Target, a bacterial ArsR family transcriptional regulator: MSLAFKALSDPIRREILKKLKKRDLTPSELGLHFPISGPSLSHHLNILKTANLISADKQGQKIIYSLNTTVFYEILNNFLEGFK

Starting antibody Fv: VH: EVQLVESGAEVKKPGASVKVSCKASGYNFTDFGMHWVRQAPGQRLEWMGWIGDFPGYTKYSQKFQDRVTITRDTSASTAYMELSSLRSEDTAIYYCARQLLSGIPRRGYSDDEDSEYWGQGTLVTVSS VL: QSALTQPASVSGSPGQSITISCTGTSSDVGGYEYISWFQQHPGKAPKLMLYDASNRPSGVSSRFSGSKSGNTASLTISGLQAEDEADYYCSSELPGARRVFGGGTKLTVL

The two are predicted to dock like this:
């Protein structure tokens, strides 16, 4: 199973991606929207980052996550091409 | 324009329940969570709980978790807070507050999402 | 359970700057504190003045500024005006959507 399919299989991770579509967010800002522990959130973010669906950018002491839109749409397009 | 309109004042007896509604307009209701906060006369603000924009997610203050239930009806753009087993100490103004979307907006999204809008408050009086 | 400590009252004269402090402990609120400040006039709902310690929402005057250092956040109001007389609350938001309020500070404009 590809890393992308594993990353997208969880409803929390899909909601994280939905939020990152609208705004670039720190882990603290993301954590405000999910009733899960900090370690649980970090685990989800690691899975998404390992699949290259999100990027982490250091700005001073903060880490800002953003959706990797090129990769996200490439994964979707490759999936859809498989049904042509 | 964003508005949160709460239901009218209520007078209750000890042991009863109250359900306060909060009707939202002027934004996409399903994109935001909602906090519930109360304030007894002359007292500090007190957080009661939250319902997320992700279905099925709620979080309650430890103080209220045995008595509070927060729900929403997305088809009516309305959030609800129900407090059971009322006591005289529950006399307060009850507020709903739309959870803000902080962070850096990407293209096409407005900065009215970085504001927290509050309802006008609902006075609940519990007297014997 | 966690408490944020604010002074009970502060006062200032028109045109002055004043600062309201908000102190918590890292053990009480965790490592990902997200501090907000609210203004409340009598009989009115609170209004968000600052989020994430220093960010102003749209429509909030630049006379309101904020900072955070260690376990202490500060709200500064410059050019104090009569309409600034209100109660001010700090709030901490934690991962998992939890929120804690300070005890409030009454600002009097003399």
């Amino acid at each position: 199973m590809s890393l992308a399919f594993k990353a997208l299989s969880d409803p929390i991770r899909r909601e994280i991606l939905k939020k990152l579509k609208k705004r670039d967010l720190t882990p603290s800002e993301l954590g405000l929207h999910f009733p899960i522990s900090g370690p649980s959130l970090s685990h989800h973010l690691n899975i998404l980052k390992t699949a290259n669906l999100i990027s982490a950018d250091k700005q001073g002491q903060k880490i800002i996550y953003s959706l990797n839109t090129t990769v996200f749409y490439e994964i979707l397009n490759n999936f859809l091409e498989g049904f042509k | 324009e964003v508005q949160l309109v709460e239901s009218g004042a209520e007078v209750k007896k000890p042991g009863a329940s109250v359900k306060v509604s909060c009707k939202a307009s002027g934004y996409n209701f399903t994109d935001f969570g909602m906090h519930w906060v109360r304030q007894a006369p002359g007292q500090r603000l007190e957080w009661m709980g939250w319902i997320g924009d992700f279905p099925g997610y709620t979080k309650y203050s430890q103080k209220f978790q045995d008595r509070v239930t927060i729900t929403r009806d997305t088809s009516a753009s309305t959030a609800y807070m129900e407090l059971s087993s009322l006591r005289s100490e529950d006399t307060a103004i009850y507020y709903c507050a739309r959870q803000l979307l902080s962070g850096i907006p990407r293209r096409g999204y407005s900065d009215d999402e970085d504001s927290e809008y509050w309802g006008q408050g609902t006075l609940v009086t519990v007297s014997s | 359970q966690s408490a944020l400590t604010q002074p009970a009252s502060v006062s200032g004269s028109p045109g002055q700057s004043i600062t309201i402090s908000c102190t918590g402990t890292s053990s009480d609120v965790g490592g990902y504190e997200y501090i907000s400040w609210f203004q409340q006039h009598p009989g009115k709902a609170p209004k968000l003045m600052l989020y994430d310690a220093s960010n102003r929402p749209s429509g909030v005057s630049s006379r309101f500024s904020g900072s955070k250092s260690g376990n202490t956040a500060s709200l500064t109001i410059s050019g104090l005006q009569a309409e600034d007389e209100a109660d001010y609350y700090c709030s901490s938001e934690l991962p998992g959507a939890r929120r804690v309020f300070g005890g409030g500070t009454k600002l009097t404009v003399l």

The site combines a charged stretch of the target, including K19, K22, R23 and D24, with a helix bearing E29, L32 and H33 and a nonpolar patch of I12, F34 and P35. Heavy-chain CDR-H3 lies along the charged stretch, CDR-H2 reaches the patch, and the light chain meets the helix. Numbering is sequential along each chain. All structures and binding outcomes here are computed predictions, and none comes from an experiment. Each mutant is compared with the reference, the best design up to that point.

## Mutant 1: light-chain Y34F

Our model suggests that light-chain Y34F enhances recognition of the target. The tyrosine rests against target E29 and L32, and phenylalanine keeps both contacts while adding target S28. Only the hydroxyl is removed, so a less polar ring probably settles more easily against this helix. This mutant becomes the reference.

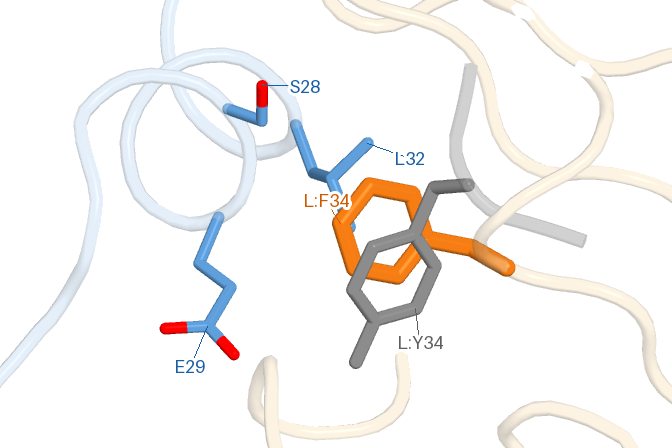
Light-chain Y34F beside target S28, E29 and L32, with the old side chain gray, the new one orange and target residues blue. Each close-up shows one of several predicted models, with close polar atoms joined by dashes; the text follows the consensus of the predictions, so the two can differ.

## Mutant 2: light-chain E93Y and A97P

Once light-chain E93Y and A97P are introduced, predicted binding is neither tighter nor weaker. In CDR-L3, tyrosine leans on target L32 as the glutamate does. Proline touches target P35, but the backbone hydrogen bonds from light-chain positions 96 and 97 to target G31 disappear. New packing may offset the lost bonds, and the reference stands.

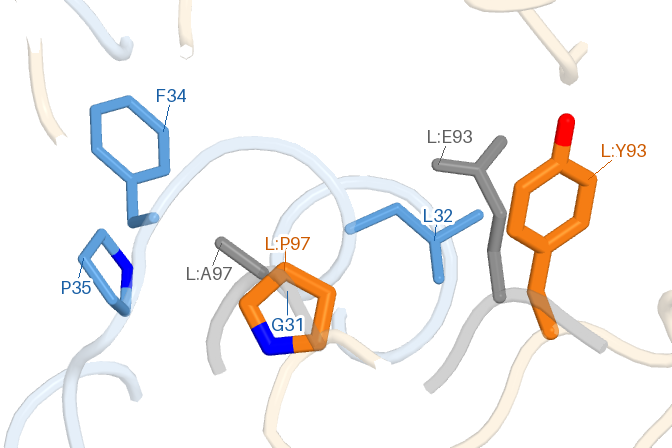
Light-chain E93Y and A97P with target G31, L32, F34 and P35.

## Mutant 3: heavy-chain P105S

The sequence containing heavy-chain P105S is predicted to bind more loosely. Proline sits against target R23, whereas serine only grazes target K22 and R23. Heavy-chain E113 also loses its salt bridge to target K22, although light-chain D52 gains one to target K62. Proline's ring plausibly provides both a packing surface and a restraint on the shape of CDR-H3, and it stays.

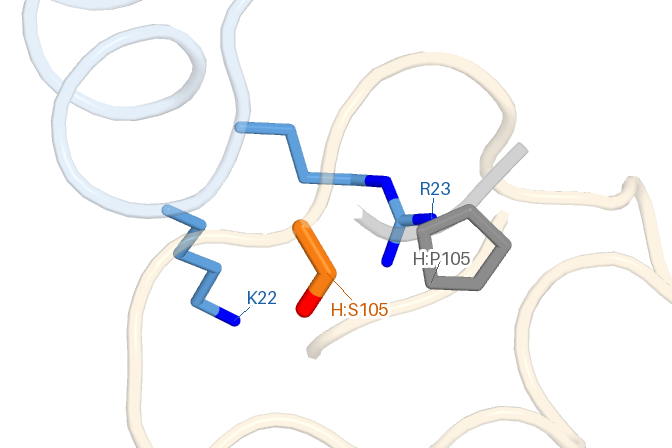
Heavy-chain P105S with target K22 and R23.

## Mutant 4: heavy-chain R106I

Our model suggests that heavy-chain R106I has little effect on recognition. The arginine forms a salt bridge with target D24 in the starting design but only brushes it in the current reference. Isoleucine lies along target K22, R23 and D24 and makes a backbone hydrogen bond to K22, while heavy-chain P105 loses contact with target R23. The changes may cancel, and arginine is retained.

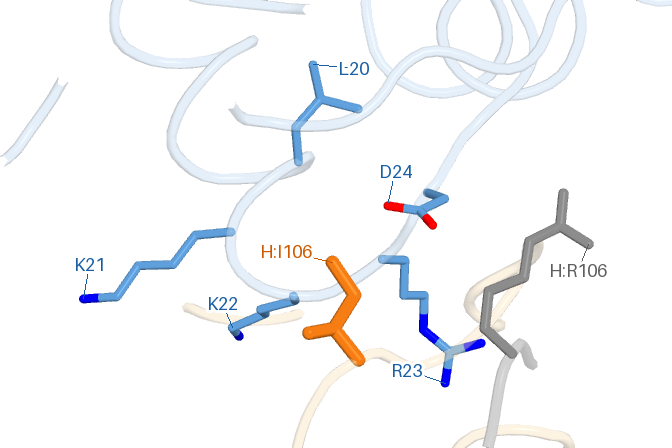
Heavy-chain R106I near target L20 through D24, with the old binder laid onto the new pose.

## Mutant 5: heavy-chain F54N and Q99N

With heavy-chain F54N and Q99N in place, the Fv is expected to be a weaker binder. Position 54 trades packing against target E15 and F34 for a backbone hydrogen bond to target K19. Heavy-chain Q99 hydrogen-bonds to target H33 and the backbone of target L32, while asparagine, one methylene shorter, finds no lasting contact. Lost reach is a plausible cause, though the pair does not isolate it. The mutant is dropped.

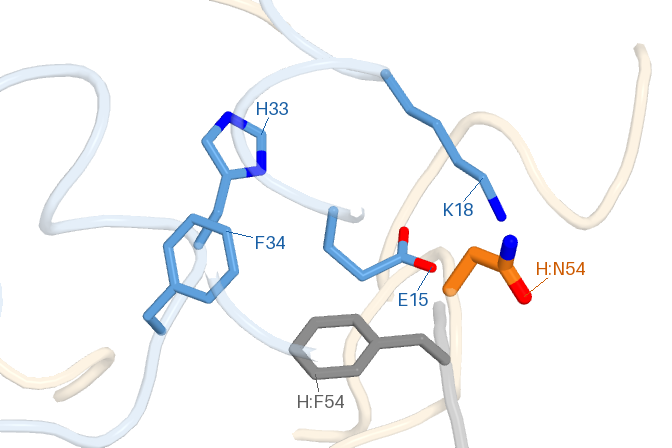
Heavy-chain F54N with target E15, K18, H33 and F34.

## Mutant 6: heavy-chain Q99V and G103V

The sequence carrying heavy-chain Q99V and G103V binds more loosely in the model. Valine at 99 has no polar side chain to maintain the bonds to target L32 and H33. At 103, the backbone hydrogen bond moves from target R23 to E29, and valine meets target L32. Heavy-chain S102 and P105 also let go of target R23, suggesting that CDR-H3 has shifted. Either substitution could be responsible, and neither is kept.

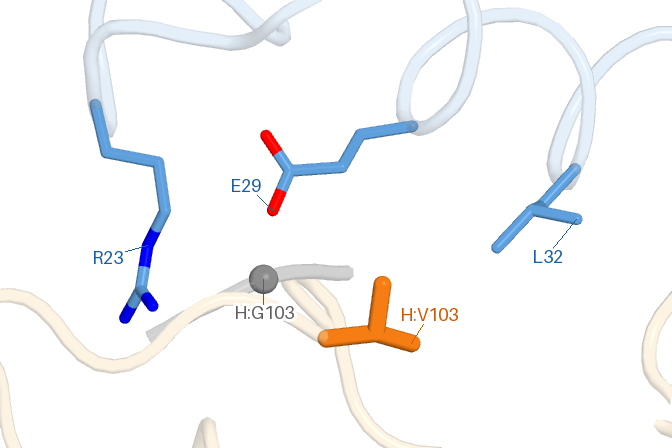
Heavy-chain G103V with target R23, E29 and L32.

## Mutant 7: heavy-chain E113D

Our model suggests that heavy-chain E113D leaves recognition essentially unchanged. Glutamate forms a salt bridge with target K22, which the shorter aspartate gives up. Meanwhile, heavy-chain R106 gains a hydrogen bond to the backbone of target K21. The bridge may be worth little, or the new bond may compensate. The reference keeps its glutamate.

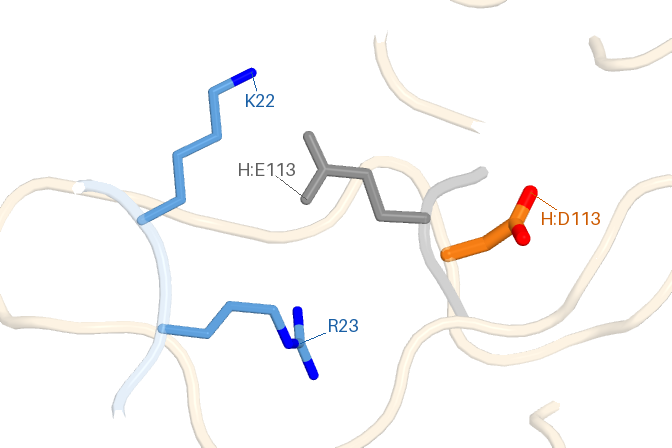
Heavy-chain E113D with target K22 and R23.

## Mutant 8: heavy-chain Y57I and L101F

Once heavy-chain Y57I and L101F are introduced, the Fv is predicted to become a far weaker binder. In the reference, the tyrosine covers target I12 and P35, and the leucine lies against target R23. The mutant cannot be placed reliably on the target, so its contacts offer no explanation. Losing a ring at 57 and crowding at 101 are both possibilities. The pair is discarded.

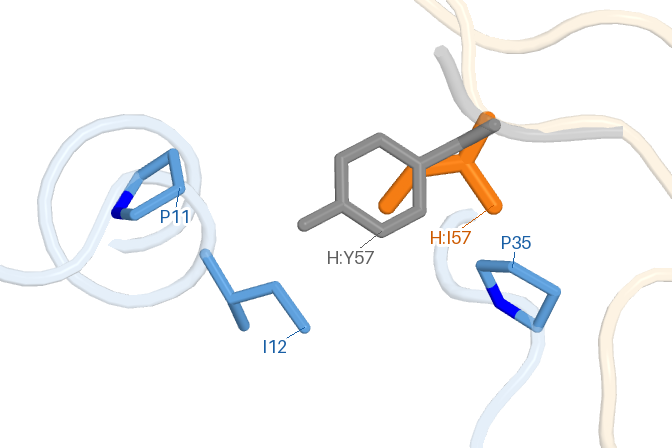
Heavy-chain Y57I near target P11, I12 and P35, with the mutant laid onto the reference pose.

## Mutant 9: heavy-chain D53H

The sequence containing heavy-chain D53H is expected to bind much more loosely. Aspartate pairs with target K19 while lying near the like charge of target E15. Histidine instead presses against target K19, H33 and F34, and heavy-chain Q99 loses its hydrogen bond to target H33. Although the salt bridge goes too, the larger problem may be a bulky ring disturbing neighboring contacts. Aspartate stays.

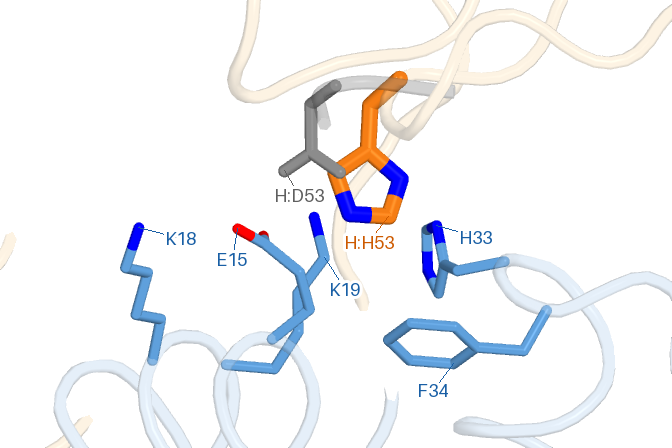
Heavy-chain D53H with target E15, K18, K19, H33 and F34.

## Mutant 10: heavy-chain F54N and D111E

Our model suggests that heavy-chain F54N and D111E together enhance recognition. Phenylalanine's packing against target E15 and F34 gives way to faint contact with target E15, K18 and K19, and neither acid at 111 holds a target contact. Elsewhere, heavy-chain P55 settles against target E15, heavy-chain D53 no longer sits near that like charge, and light-chain Y32 and P95 reach target S28.

The benefit therefore looks indirect and cannot be assigned to either substitution. Since F54N is acceptable here, Q99N becomes the likelier liability in mutant 5. Heavy-chain F54N and D111E both enter the reference.

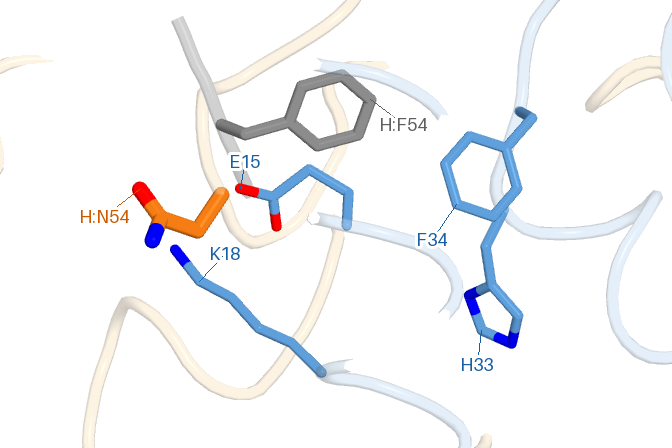
Heavy-chain F54N beside target E15, K18, H33 and F34.

## Mutant 11: heavy-chain S102R and light-chain A97P

With heavy-chain S102R and light-chain A97P added, the Fv becomes a tighter binder in the model. Arginine gives up serine's backbone hydrogen bond to target R23 but extends its packing from target E29 to L32, and its charge may suit that glutamate. Proline exchanges a backbone bond to target G31 for contact with target L32, which light-chain E93 now touches too. Fuller burial of this leucine could explain the joint gain. Both substitutions are carried forward.

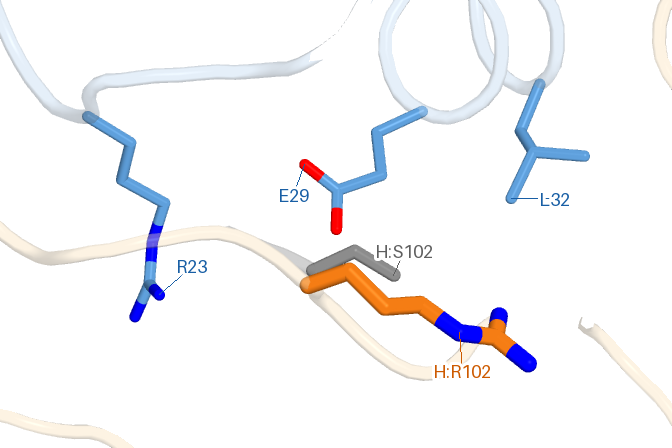
Heavy-chain S102R with target R23, E29 and L32.

## Mutant 12: heavy-chain Y57N

The sequence containing heavy-chain Y57N is computed to bind more loosely. Tyrosine spans target I12, F34 and P35, whereas asparagine reaches only P35. A small polar amide is probably poor cover for this broad nonpolar patch, a reading that also fits the loss of the ring in mutant 8. Tyrosine remains.

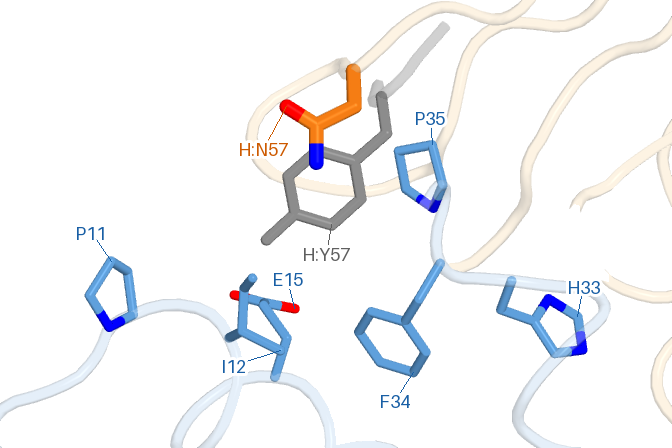
Heavy-chain Y57N with the target surface around I12, F34 and P35.

## Mutant 13: heavy-chain W50Y and R106M

Our model suggests that heavy-chain W50Y and R106M greatly hinder recognition. Tryptophan rests on target H33, while the smaller tyrosine merely skims target L32. In this reference, heavy-chain R106 forms a salt bridge with target D24 and hydrogen-bonds to target T69 and the backbone of target L67. Methionine loses these, retaining only packing and a backbone bond at target K22.

Because isoleucine is tolerated at 106 in an earlier reference, the arginine's loss cannot be assumed to explain the drop. Neither substitution is adopted.

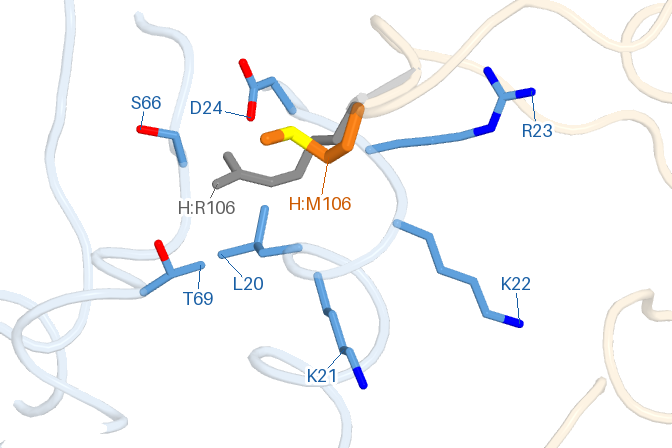
Heavy-chain R106M with target L20 through D24, S66 and T69.

## Mutant 14: heavy-chain D53V

Once heavy-chain D53V is introduced, modelled binding stays about the same. Valine gives up the salt bridge to target K19 and makes no stable contact in its place. The bridge thus appears dispensable, which supports bulk as the trouble with histidine. The reference is unchanged.

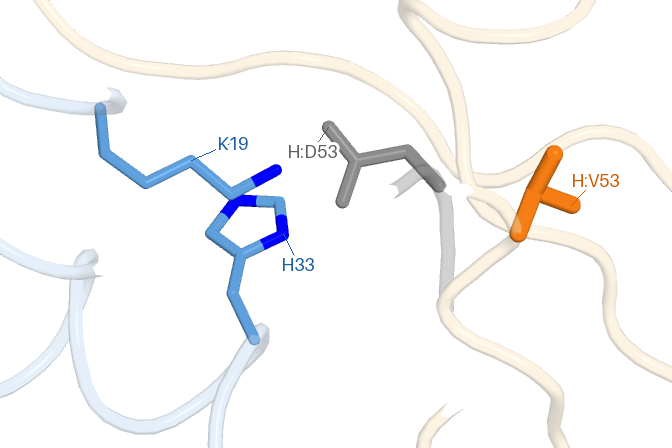
Heavy-chain D53V with target K19 and H33.

## Mutant 15: heavy-chain Y57F and I104Q

The sequence carrying heavy-chain Y57F and I104Q is predicted to bind about as tightly as the reference. Phenylalanine preserves the contacts with target I12, F34 and P35, suggesting that the ring matters more than the hydroxyl. Position 104 bonds to target D24 backbone to backbone, which glutamine does just as isoleucine does. Neither substitution is taken up.

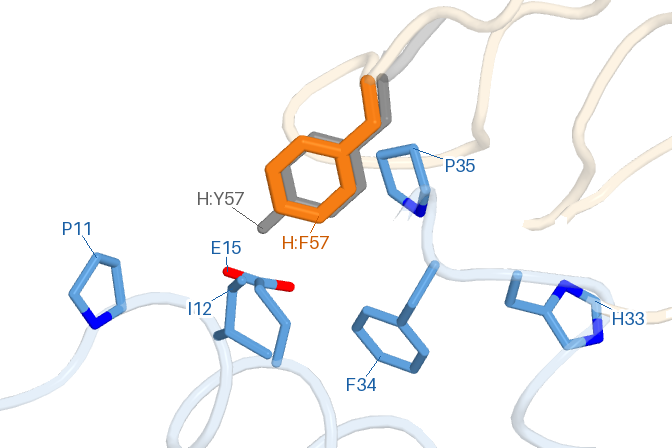
Heavy-chain Y57F with the target surface around I12, F34 and P35.

## Mutant 16: heavy-chain D53G and light-chain F34Q

Our model suggests that heavy-chain D53G with light-chain F34Q hinders recognition. Glycine drops the salt bridge to target K19. Glutamine hydrogen-bonds to target S28 and still touches target L32, but loses contact with target E29, which now lies near the like charge of light-chain D52. Given the valine result, the missing bridge is an unlikely cause by itself; glycine's flexibility or the lost ring is more plausible. The reference stands.

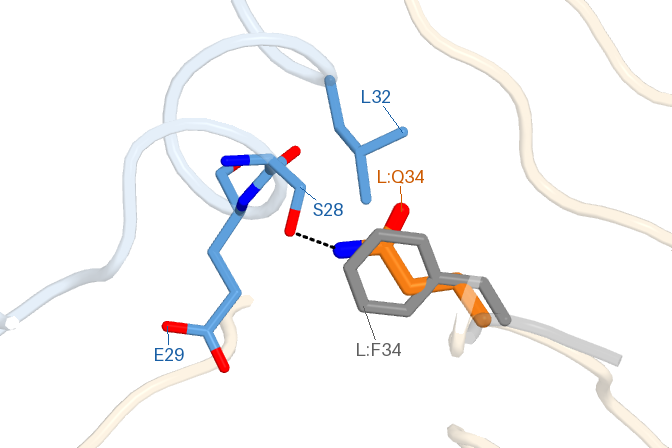
Light-chain F34Q with target S28, E29 and L32.

## The resulting design and what the target favors

The best design overall is mutant 11: VH: EVQLVESGAEVKKPGASVKVSCKASGYNFTDFGMHWVRQAPGQRLEWMGWIGDNPGYTKYSQKFQDRVTITRDTSASTAYMELSSLRSEDTAIYYCARQLLRGIPRRGYSEDEDSEYWGQGTLVTVSS VL: QSALTQPASVSGSPGQSITISCTGTSSDVGGYEFISWFQQHPGKAPKLMLYDASNRPSGVSSRFSGSKSGNTASLTISGLQAEDEADYYCSSELPGPRRVFGGGTKLTVL

It carries light-chain Y34F and A97P with heavy-chain F54N, S102R and D111E. Its interface is modelled with confidence, and its predicted binding is far better than that of the starting Fv.

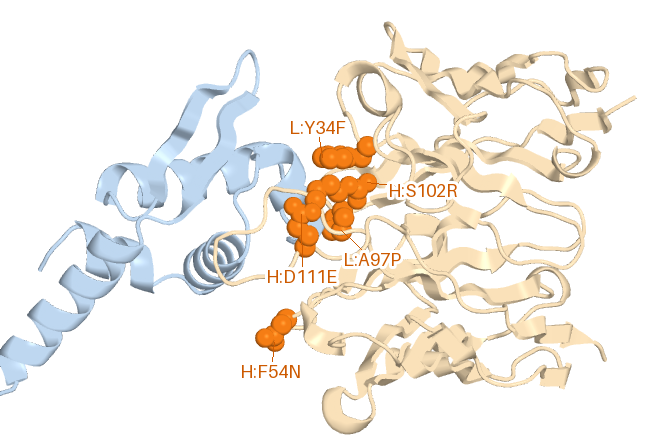
The final complex, with the target pale blue, the binder pale orange and side chains that differ from the start as orange spheres.

The predictions favor covering the target's nonpolar surfaces. Heavy-chain 57 does best with an aromatic ring, tyrosine or phenylalanine, over target I12, F34 and P35. Around target L32, they favor phenylalanine at light-chain 34 and, tested as a pair, heavy-chain R102 with light-chain P97. Heavy-chain W50 and Q99 are worth preserving beside target L32 and H33, although the evidence for each comes only from double substitutions.

Along the target loop at R23 and D24, the favored arrangement combines backbone hydrogen bonds from heavy-chain 103 and 104 with proline at 105. Heavy-chain R106 is well connected in the final model, but its individual value is unresolved. The salt bridges from heavy-chain 53 and 113 can each be lost at little predicted cost.

The predictions argue against a bulky ring at heavy-chain 53, a small polar residue at heavy-chain 57 or 105 and, less certainly, a shortened side chain at heavy-chain 99.